A protein surface that mixes aromatic rings, aliphatic side chains and charged groups poses a double problem: a binder must cover the nonpolar patches while finding partners for the polar groups it takes away from water. Such a site, built from helix, strand and loop, is found on a DUF4170 domain-containing protein from Acetobacteraceae, and the binder here is a nanobody of 114 residues. All structures and binding effects described are computed, and none is measured.

The target sequence is: MPDNSYPQLHFIWGGVFTDASFSTLEPGTEESYGPYHDAKTADRVWNEKARRNIDIANHRLFVISVPRPGGAKAG

The starting nanobody is: QVQLQESGGGLVQAGGSLRLSCAASGSSISRYRVGWYRQAPGKQREFVAISLGDATSYAGSVKGRFTISRDNAKNTVYLQMNSLEPEDTAVYYCNVQKRSDDYWGQGTQVTVSA

Co-folded model of the target and the binder:
Amino acid sequence: MPDNSYPQLHFIWGGVFTDASFSTLEPGTEESYGPYHDAKTADRVWNEKARRNIDIANHRLFVISVPRPGGAKAG
Amino acid sequence: QVQLQESGGGLVQAGGSLRLSCAASGSSISRYRVGWYRQAPGKQREFVAISLGDATSYAGSVKGRFTISRDNAKNTVYLQMNSLEPEDTAVYYCNVQKRSDDYWGQGTQVTVSA
């Protein structure tokens, strides 16, 4: 992961995968959320979405954090 | 990095019970999705049970017989398996999802004899 001193963008991405390798999505199930500008908001949204879908086998959402383009290192 | 170590597998007669444990180290697992998966020879790994916070879910074939639980103070996940059937024979894997990363244990063998 990038150095946390840079501004970050956070996304949530995933869907229903075809099996427990979590490599291939079932068609039409891809979902994404964001951007979020702070990690706590992204984690809270992830938790809510993941819990809401807990009864769907092989449903997975990932939190992805990347350096924000045009950001400067904190200083 | 999360390291996972399963234990508690073995040979048991049909109708018996086992309790699997998955000890986690390197990070607290209290806020993450944790689960158990299993793989029989020649088959794909399949979902068994998951826990996220107070929410749980089970595969239909184990519902009512298996219970996932966790002890956050011990950083450990459990699978209580009751009324075991020969079809439950598999290697059981502990899984923790931390943000974009998945962590898996090495697995523990459960063999249910008729």

Residues are numbered sequentially along each chain, without an antibody numbering scheme. At the outset, the binder's CDR2 lies against the target's helical W46, A50 and R51 and the adjoining I54. CDR3 meets the strand around target R60, and the framework covers target A20 and F22. Each step applies a few swaps to the template, the best design so far, and is judged against it. Swaps always refer to binder residues.

The first step combines L52F and Q97E. L52 in CDR2 rests against target W46, A50 and R51, while Q97 in CDR3 lies along target R60 and hydrogen-bonds to the L61 backbone. When it comes to this pair, predicted binding gets much worse, and the template stays. No reliable binding geometry emerges, so the cause is uncertain. The ring may be too large for the space beside the helix, or the new carboxylate may suit the strand's backbone poorly.

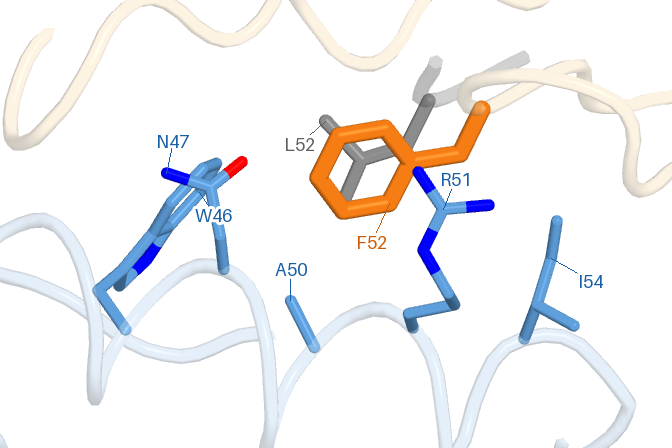
L52F beside target W46, A50 and R51, with the old side chain in gray, the new one in orange and target residues in blue. In every panel, a dashed line is a polar contact in that particular model; a bond that most other predictions lack is treated as absent in the text.

T56M and S100G alter two peripheral residues: T56 in CDR2 grazes target I54 and D55, and S100 in CDR3 grazes target F62 and V63. As long as both are included, the binder is expected to underperform the template. The new residues remain just as peripheral, but binder R33 loses target W46 and binder R45 loses target A20. Glycine may loosen CDR3, though the local contacts do not explain the result.

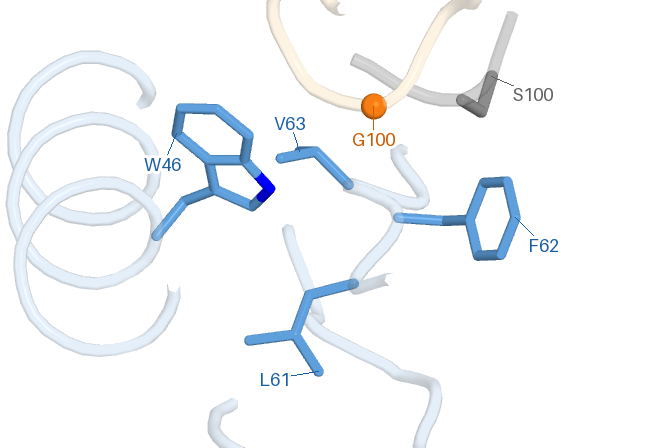
S100G near target L61, F62 and V63.

The next step brings D54L, A55L and N95H. In CDR2, D54 forms a salt bridge with target R51 and A55 touches target I54; in CDR3, N95 hydrogen-bonds to target R60. There is reason to expect that these swaps make binding weaker, and they are dropped. L55 reaches both R51 and I54 on the target, but L54 and H95 find no lasting partner, and binder L52 loses its backbone hydrogen bond to R51. The added nonpolar contact apparently fails to repay the polar bonds surrendered.

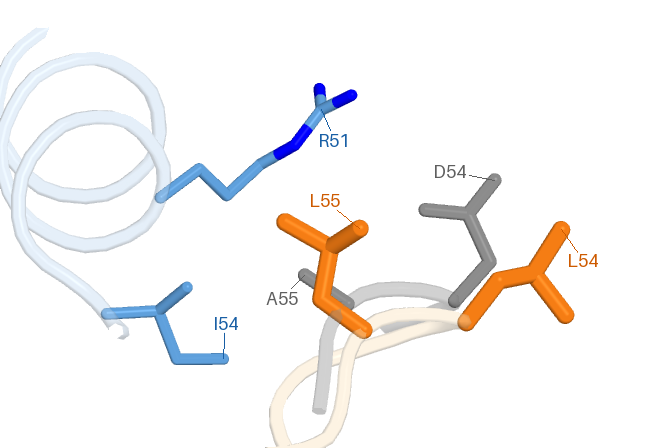
A55L and D54L beside target R51 and I54.

S100G is then paired with D102R. S100 sits at the edge of the target strand, whereas D102, also in CDR3, forms a salt bridge with target R60. The predicted effect on binding is a severe impairment, and the complex cannot be modelled with confidence. Replacing an acid with arginine would set two positive charges together, a plausible cause, although the glycine may contribute.

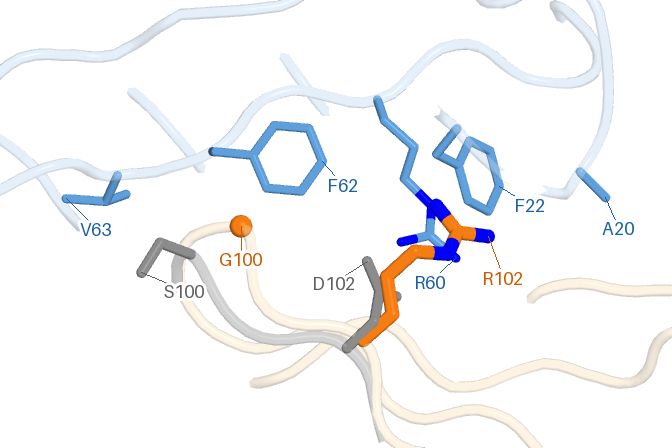
D102R and S100G, laid onto the template's pose, near target F22, R60, F62 and V63.

R33W, S57I and Q97W follow. R33 in CDR1 lies against target W46 and R60, despite the like charge, and bonds to the H59 backbone. S57 in CDR2 hydrogen-bonds to target I54 and D55, and Q97 to the target L61 backbone. With these three, predicted binding gets far worse, and no dependable pose is found. Two large rings may crowd the region around R60 while several hydrogen bonds are given up.

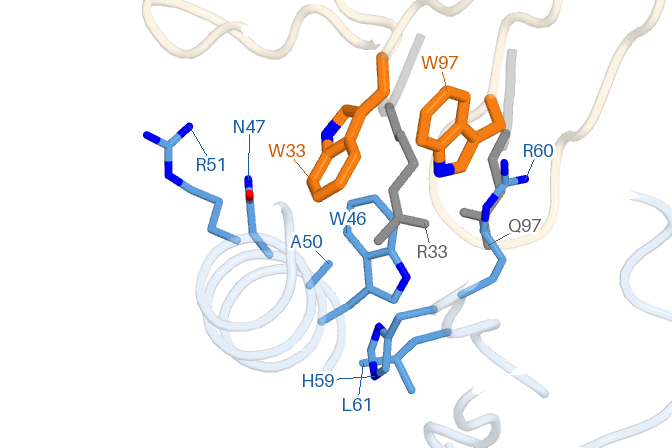
R33W and Q97W among target W46, H59, R60 and L61.

The following step makes L52I and D102E, at the leucine against the target helix and the aspartate paired with target R60. With both included, the binder is predicted to outbind the template, and this design takes its place. I52 keeps the helix contacts and the backbone bond to target R51 while adding target I54. E102 keeps the salt bridge and also reaches target F62. Although binder R45 and A55 lose contacts, both swaps seem to refine the fit while preserving its chemistry, and neither can be credited alone.

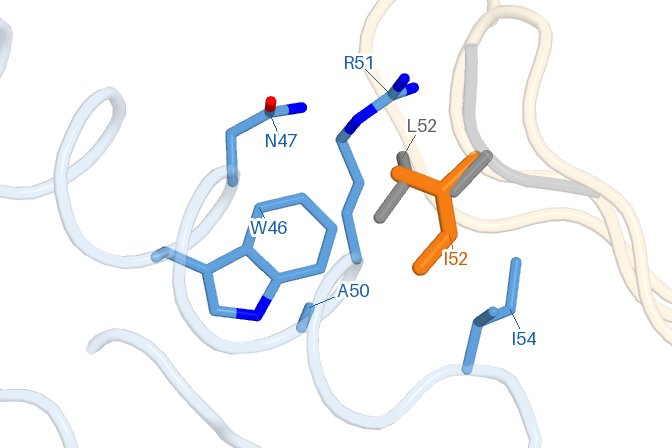
L52I against target W46, A50, R51 and I54.

Next come S100Y and E102D. In the new template, S100 makes a backbone hydrogen bond with target V63, and E102 engages target R60 and F62. There is reason to expect much weaker binding, so neither swap is kept. Y100 touches target V63 and I64 but lacks the backbone bond, and D102 holds the salt bridge without F62. Binder Q97 and K98 gain bonds to R60, while R33 leaves both W46 and R60. The tyrosine may be shifting the loop along the strand.

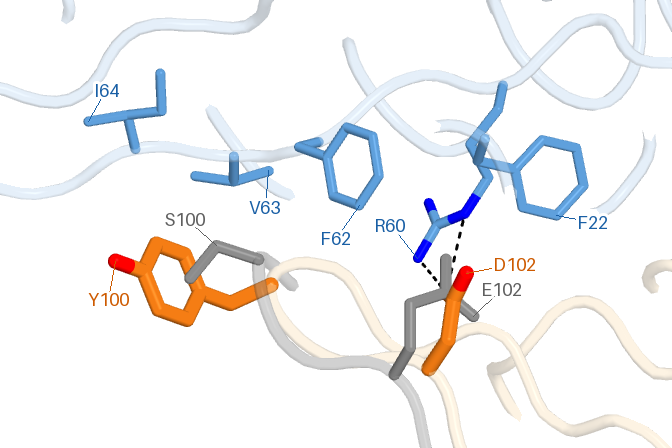
S100Y and E102D near target R60, F62, V63 and I64.

Another step joins G53W, S100N and E102D. G53 in CDR2 only brushes target R51, S100 bonds to the target V63 backbone, and E102 spans target R60 and F62. The forecast for binding is a probable impairment, leaving the template in place. W53 makes little contact, D102 retains only the salt bridge, and N100 leans on F62. Both S100 and its neighbor R99 had backbone bonds to V63, and both bonds disappear, which suggests that pairing with the strand matters.

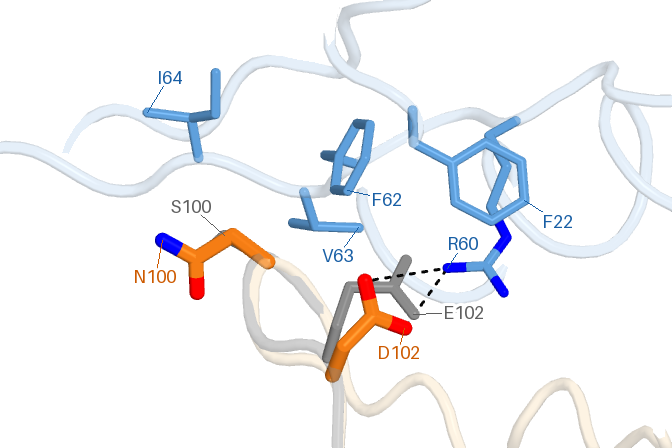
E102D and S100N near target R60, F62 and V63.

T56N and R99K are tried together. T56 is marginal, but R99 in CDR3 forms a salt bridge with target D43, hydrogen-bonds to target S65, and meets target V63 through both contact and a backbone bond. Here, predicted binding gets worse, and the pair is discarded. N56 stays marginal, K99 retains only the salt bridge, and binder S100 also loses its bond to V63. A positive charge alone evidently does not keep the loop on the strand.

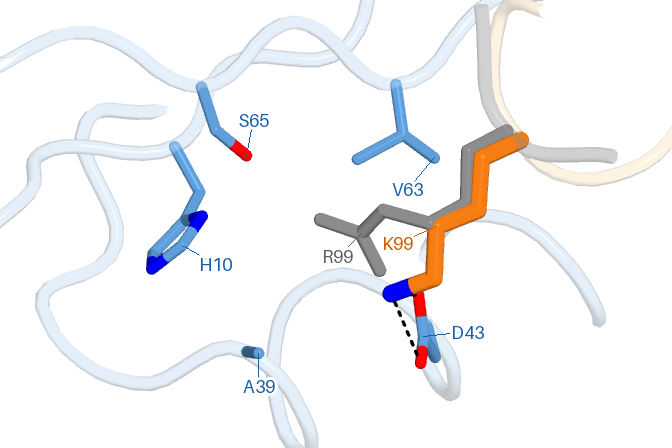
R99K near target D43, V63 and S65.

Q97A and E102Q change two neighbors of target R60 and F62: Q97 touches both and bonds to the target L61 backbone, and E102 supplies the salt bridge. As long as these swaps are present, the binder is expected to fall short of the template. A97 touches only R60, and Q102 offers it a neutral hydrogen bond. Losing both the charge pair and the cover over F62 is the likely cost.

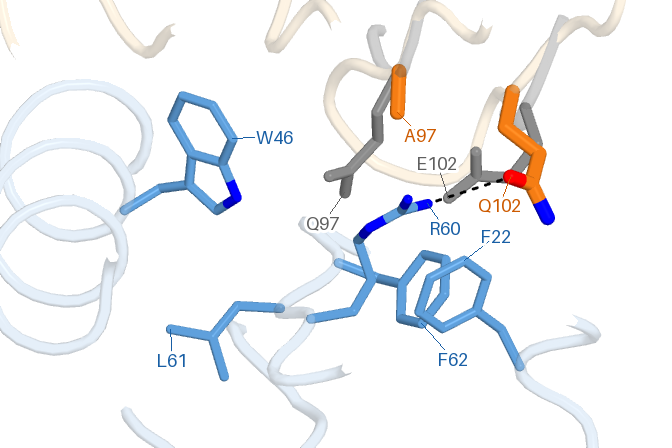
E102Q and Q97A around target R60, L61 and F62.

R33L and Q97F replace the arginine lying on target W46 and R60 and the glutamine beside the target strand. The expectation is that they make binding weaker, and the template stands. L33 keeps W46 and removes the like-charge pairing, while F97 touches target W46, R60, L61 and F62. However, binder I52 loses target I54, S100 loses its backbone bond, and E102 loses F62. The ring may win its contacts by displacing its neighbors.

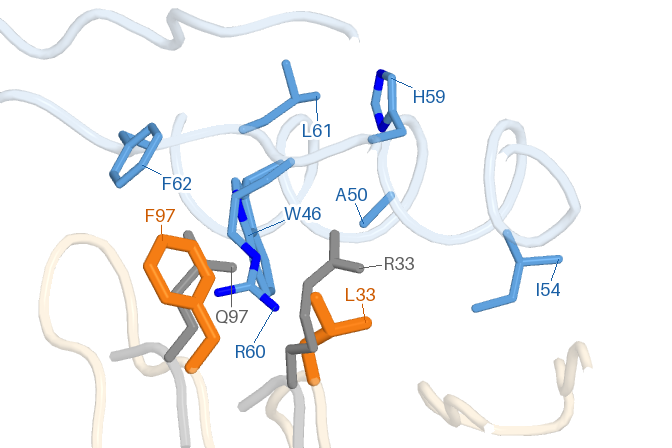
Q97F and R33L among target W46, R60, L61 and F62.

N95L is then combined with E102D. In this template N95 only just reaches target R60, while E102 contacts both R60 and F62. The modelled result is an impairment of binding, and the swaps are set aside. L95 merely skims target F22, and D102 keeps the salt bridge alone. The backbones of binder K98 and D101 gain bonds to R60, but R33 withdraws from W46 and R60. These mixed changes give no clear explanation.

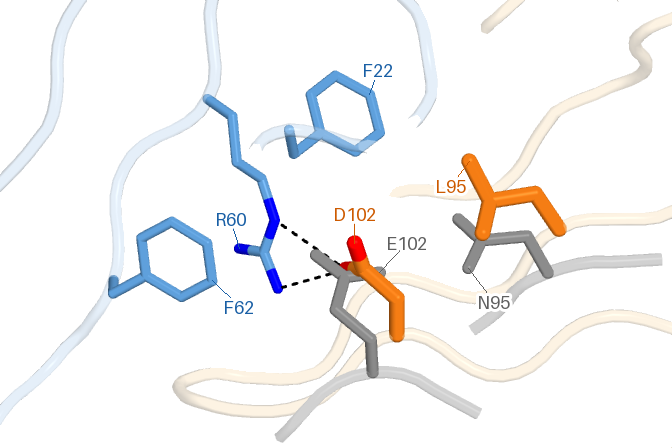
E102D and N95L near target F22, R60 and F62.

Q97L with E102D again alters the glutamine bonded to the target L61 backbone and the glutamate on target R60 and F62. When it comes to this combination, predicted binding gets better, and it becomes the template. L97 rests on F62 and D102 preserves the salt bridge, though binder R33 and Y37 lose contacts with R60. Leucine may offer a useful intermediate size, covering nonpolar surface without the bulk of a ring. The step also shows that glutamate at 102 is not required.

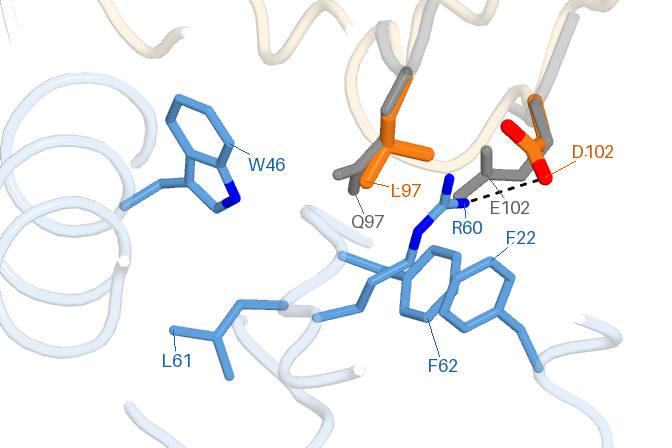
Q97L and E102D around target F22, R60, L61 and F62.

The next swaps are Y32K, D54Y and S57K. Y32 in CDR1 grazes target W46, D54 pairs with target R51, and S57 hydrogen-bonds to target I54 and D55. With all three included, the binder is predicted to trail the template by a wide margin. No trustworthy pose results, but the lost acid, the added positive charge and a long side chain in place of serine could each disturb the fit.

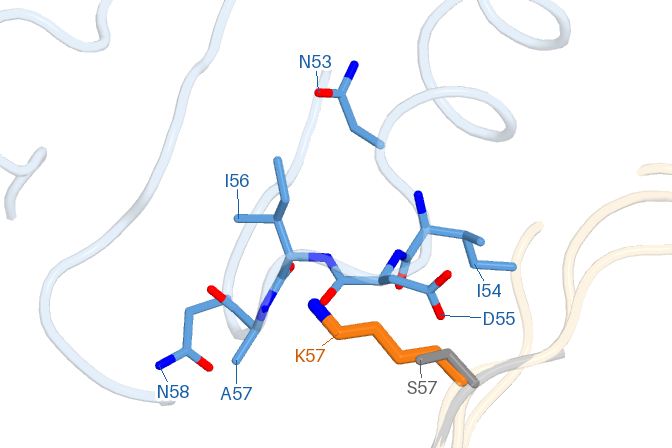
S57K, laid onto the template's pose, beside target I54, D55, I56 and A57.

A55W, N95Q and D102Q follow. A55 sits lightly against target R51 and I54, while N95 and D102 hold target R60 by a hydrogen bond and a salt bridge. There is reason to expect far weaker binding, so the template is unchanged. The binder's placement becomes uncertain; neutralizing the partner of R60 and forcing a large ring against the helix are both plausible causes.

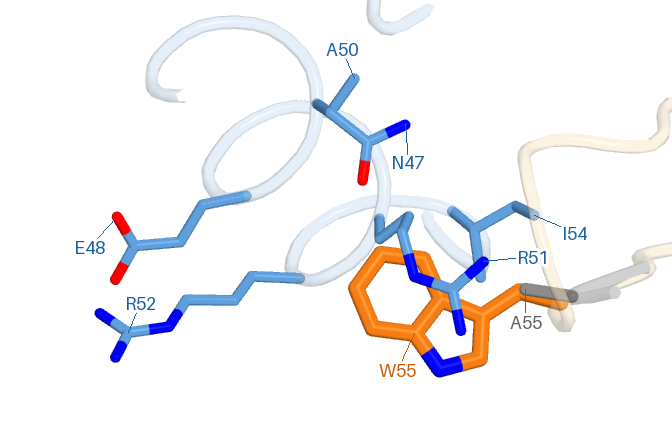
A55W, laid onto the template's pose, near target A50, R51 and I54.

Y32G, S100P and D102Y remove, respectively, a light contact with target W46, a serine whose backbone bonds to target V63, and the acid facing target R60. The predicted verdict is a large impairment, with no well-defined complex, and the swaps are rejected. Tyrosine cannot replace the charge, and proline lacks a backbone NH and may distort the loop at this position.

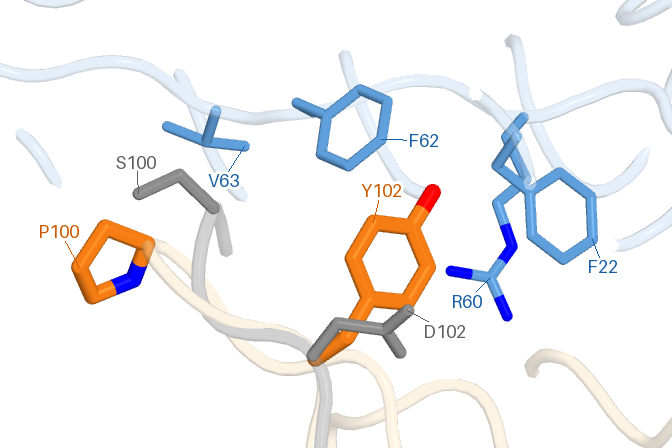
D102Y and S100P, laid onto the template's pose, near target R60, F62 and V63.

R31N, K98S and R99P each remove a positive charge. R31 in CDR1 grazes target W46, K98 in CDR3 has no persistent partner, and R99 engages target D43, V63 and S65. With this trio, predicted binding gets better, and the design becomes the template. N31 and S98 make backbone hydrogen bonds to target N47 and R60, respectively. P99 gives up D43 and S65 but lies against target W46 and V63 and, unlike K99, keeps the backbone bond to V63. Binder R33, F47 and I50 gain target A57, while R33 leaves W46 and Y37 leaves target F22. A stiffer loop and less positive charge near the target's arginines may both help, but the contributions cannot be separated.

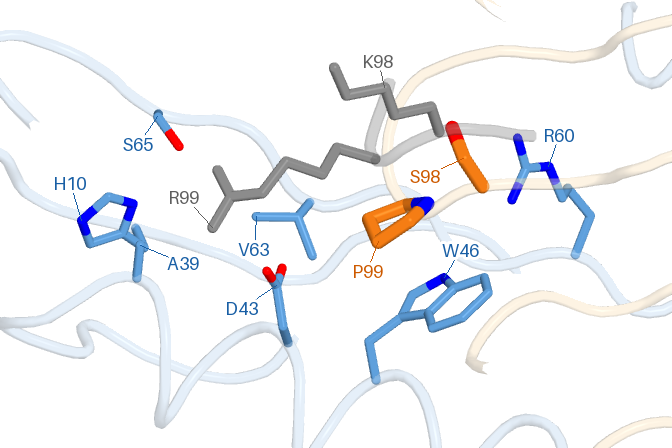
R99P and K98S near target D43, W46, R60 and V63.

This design is the best overall. It differs from the start by R31N, L52I, Q97L, K98S and R99P, its modelled interface is confident, and its predicted binding is far better than the start's.

Its sequence is: QVQLQESGGGLVQAGGSLRLSCAASGSSISNYRVGWYRQAPGKQREFVAISIGDATSYAGSVKGRFTISRDNAKNTVYLQMNSLEPEDTAVYYCNVLSPSDDYWGQGTQVTVSA

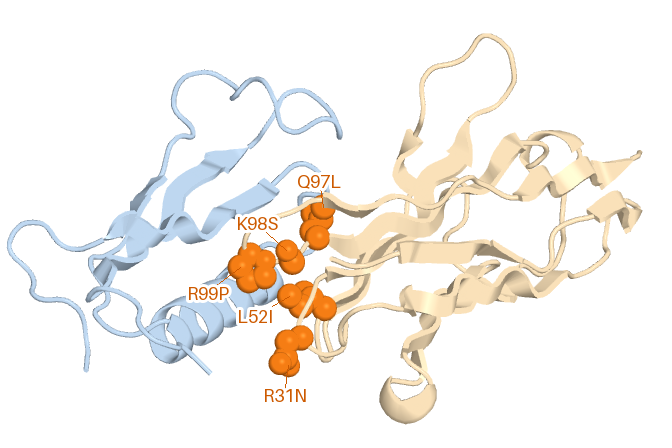
The final complex, with the target in pale blue, the binder in pale orange and side chains that differ from the start as orange spheres.

The predictions favor a binder organized around target R60. Position 102 should be acidic, either aspartate or glutamate, since every design lacking that charge fares worse, and in the final model the backbones of S98 and D101 add further bonds to R60. Medium-sized aliphatic residues suit the nonpolar patches: isoleucine at 52 against the helix bearing target W46, A50 and R51, and leucine at 97, which ends up against target F22 and R60. Position 99 appears to need close contact and backbone pairing with target V63 more than a charge, and proline supplies both. Small A55 and S57, together with I50, cover target I54, while binder R33 and F47 meet target A57, Y37 meets target A20, and N31 bonds to target N47.

The predictions disfavor aromatic residues at 52, 55 and 97, replacement of S100, and loss of D54 or N95, although the last two make no steady contact in the final model. Because every swap is tested in company, these preferences remain inferences about combinations.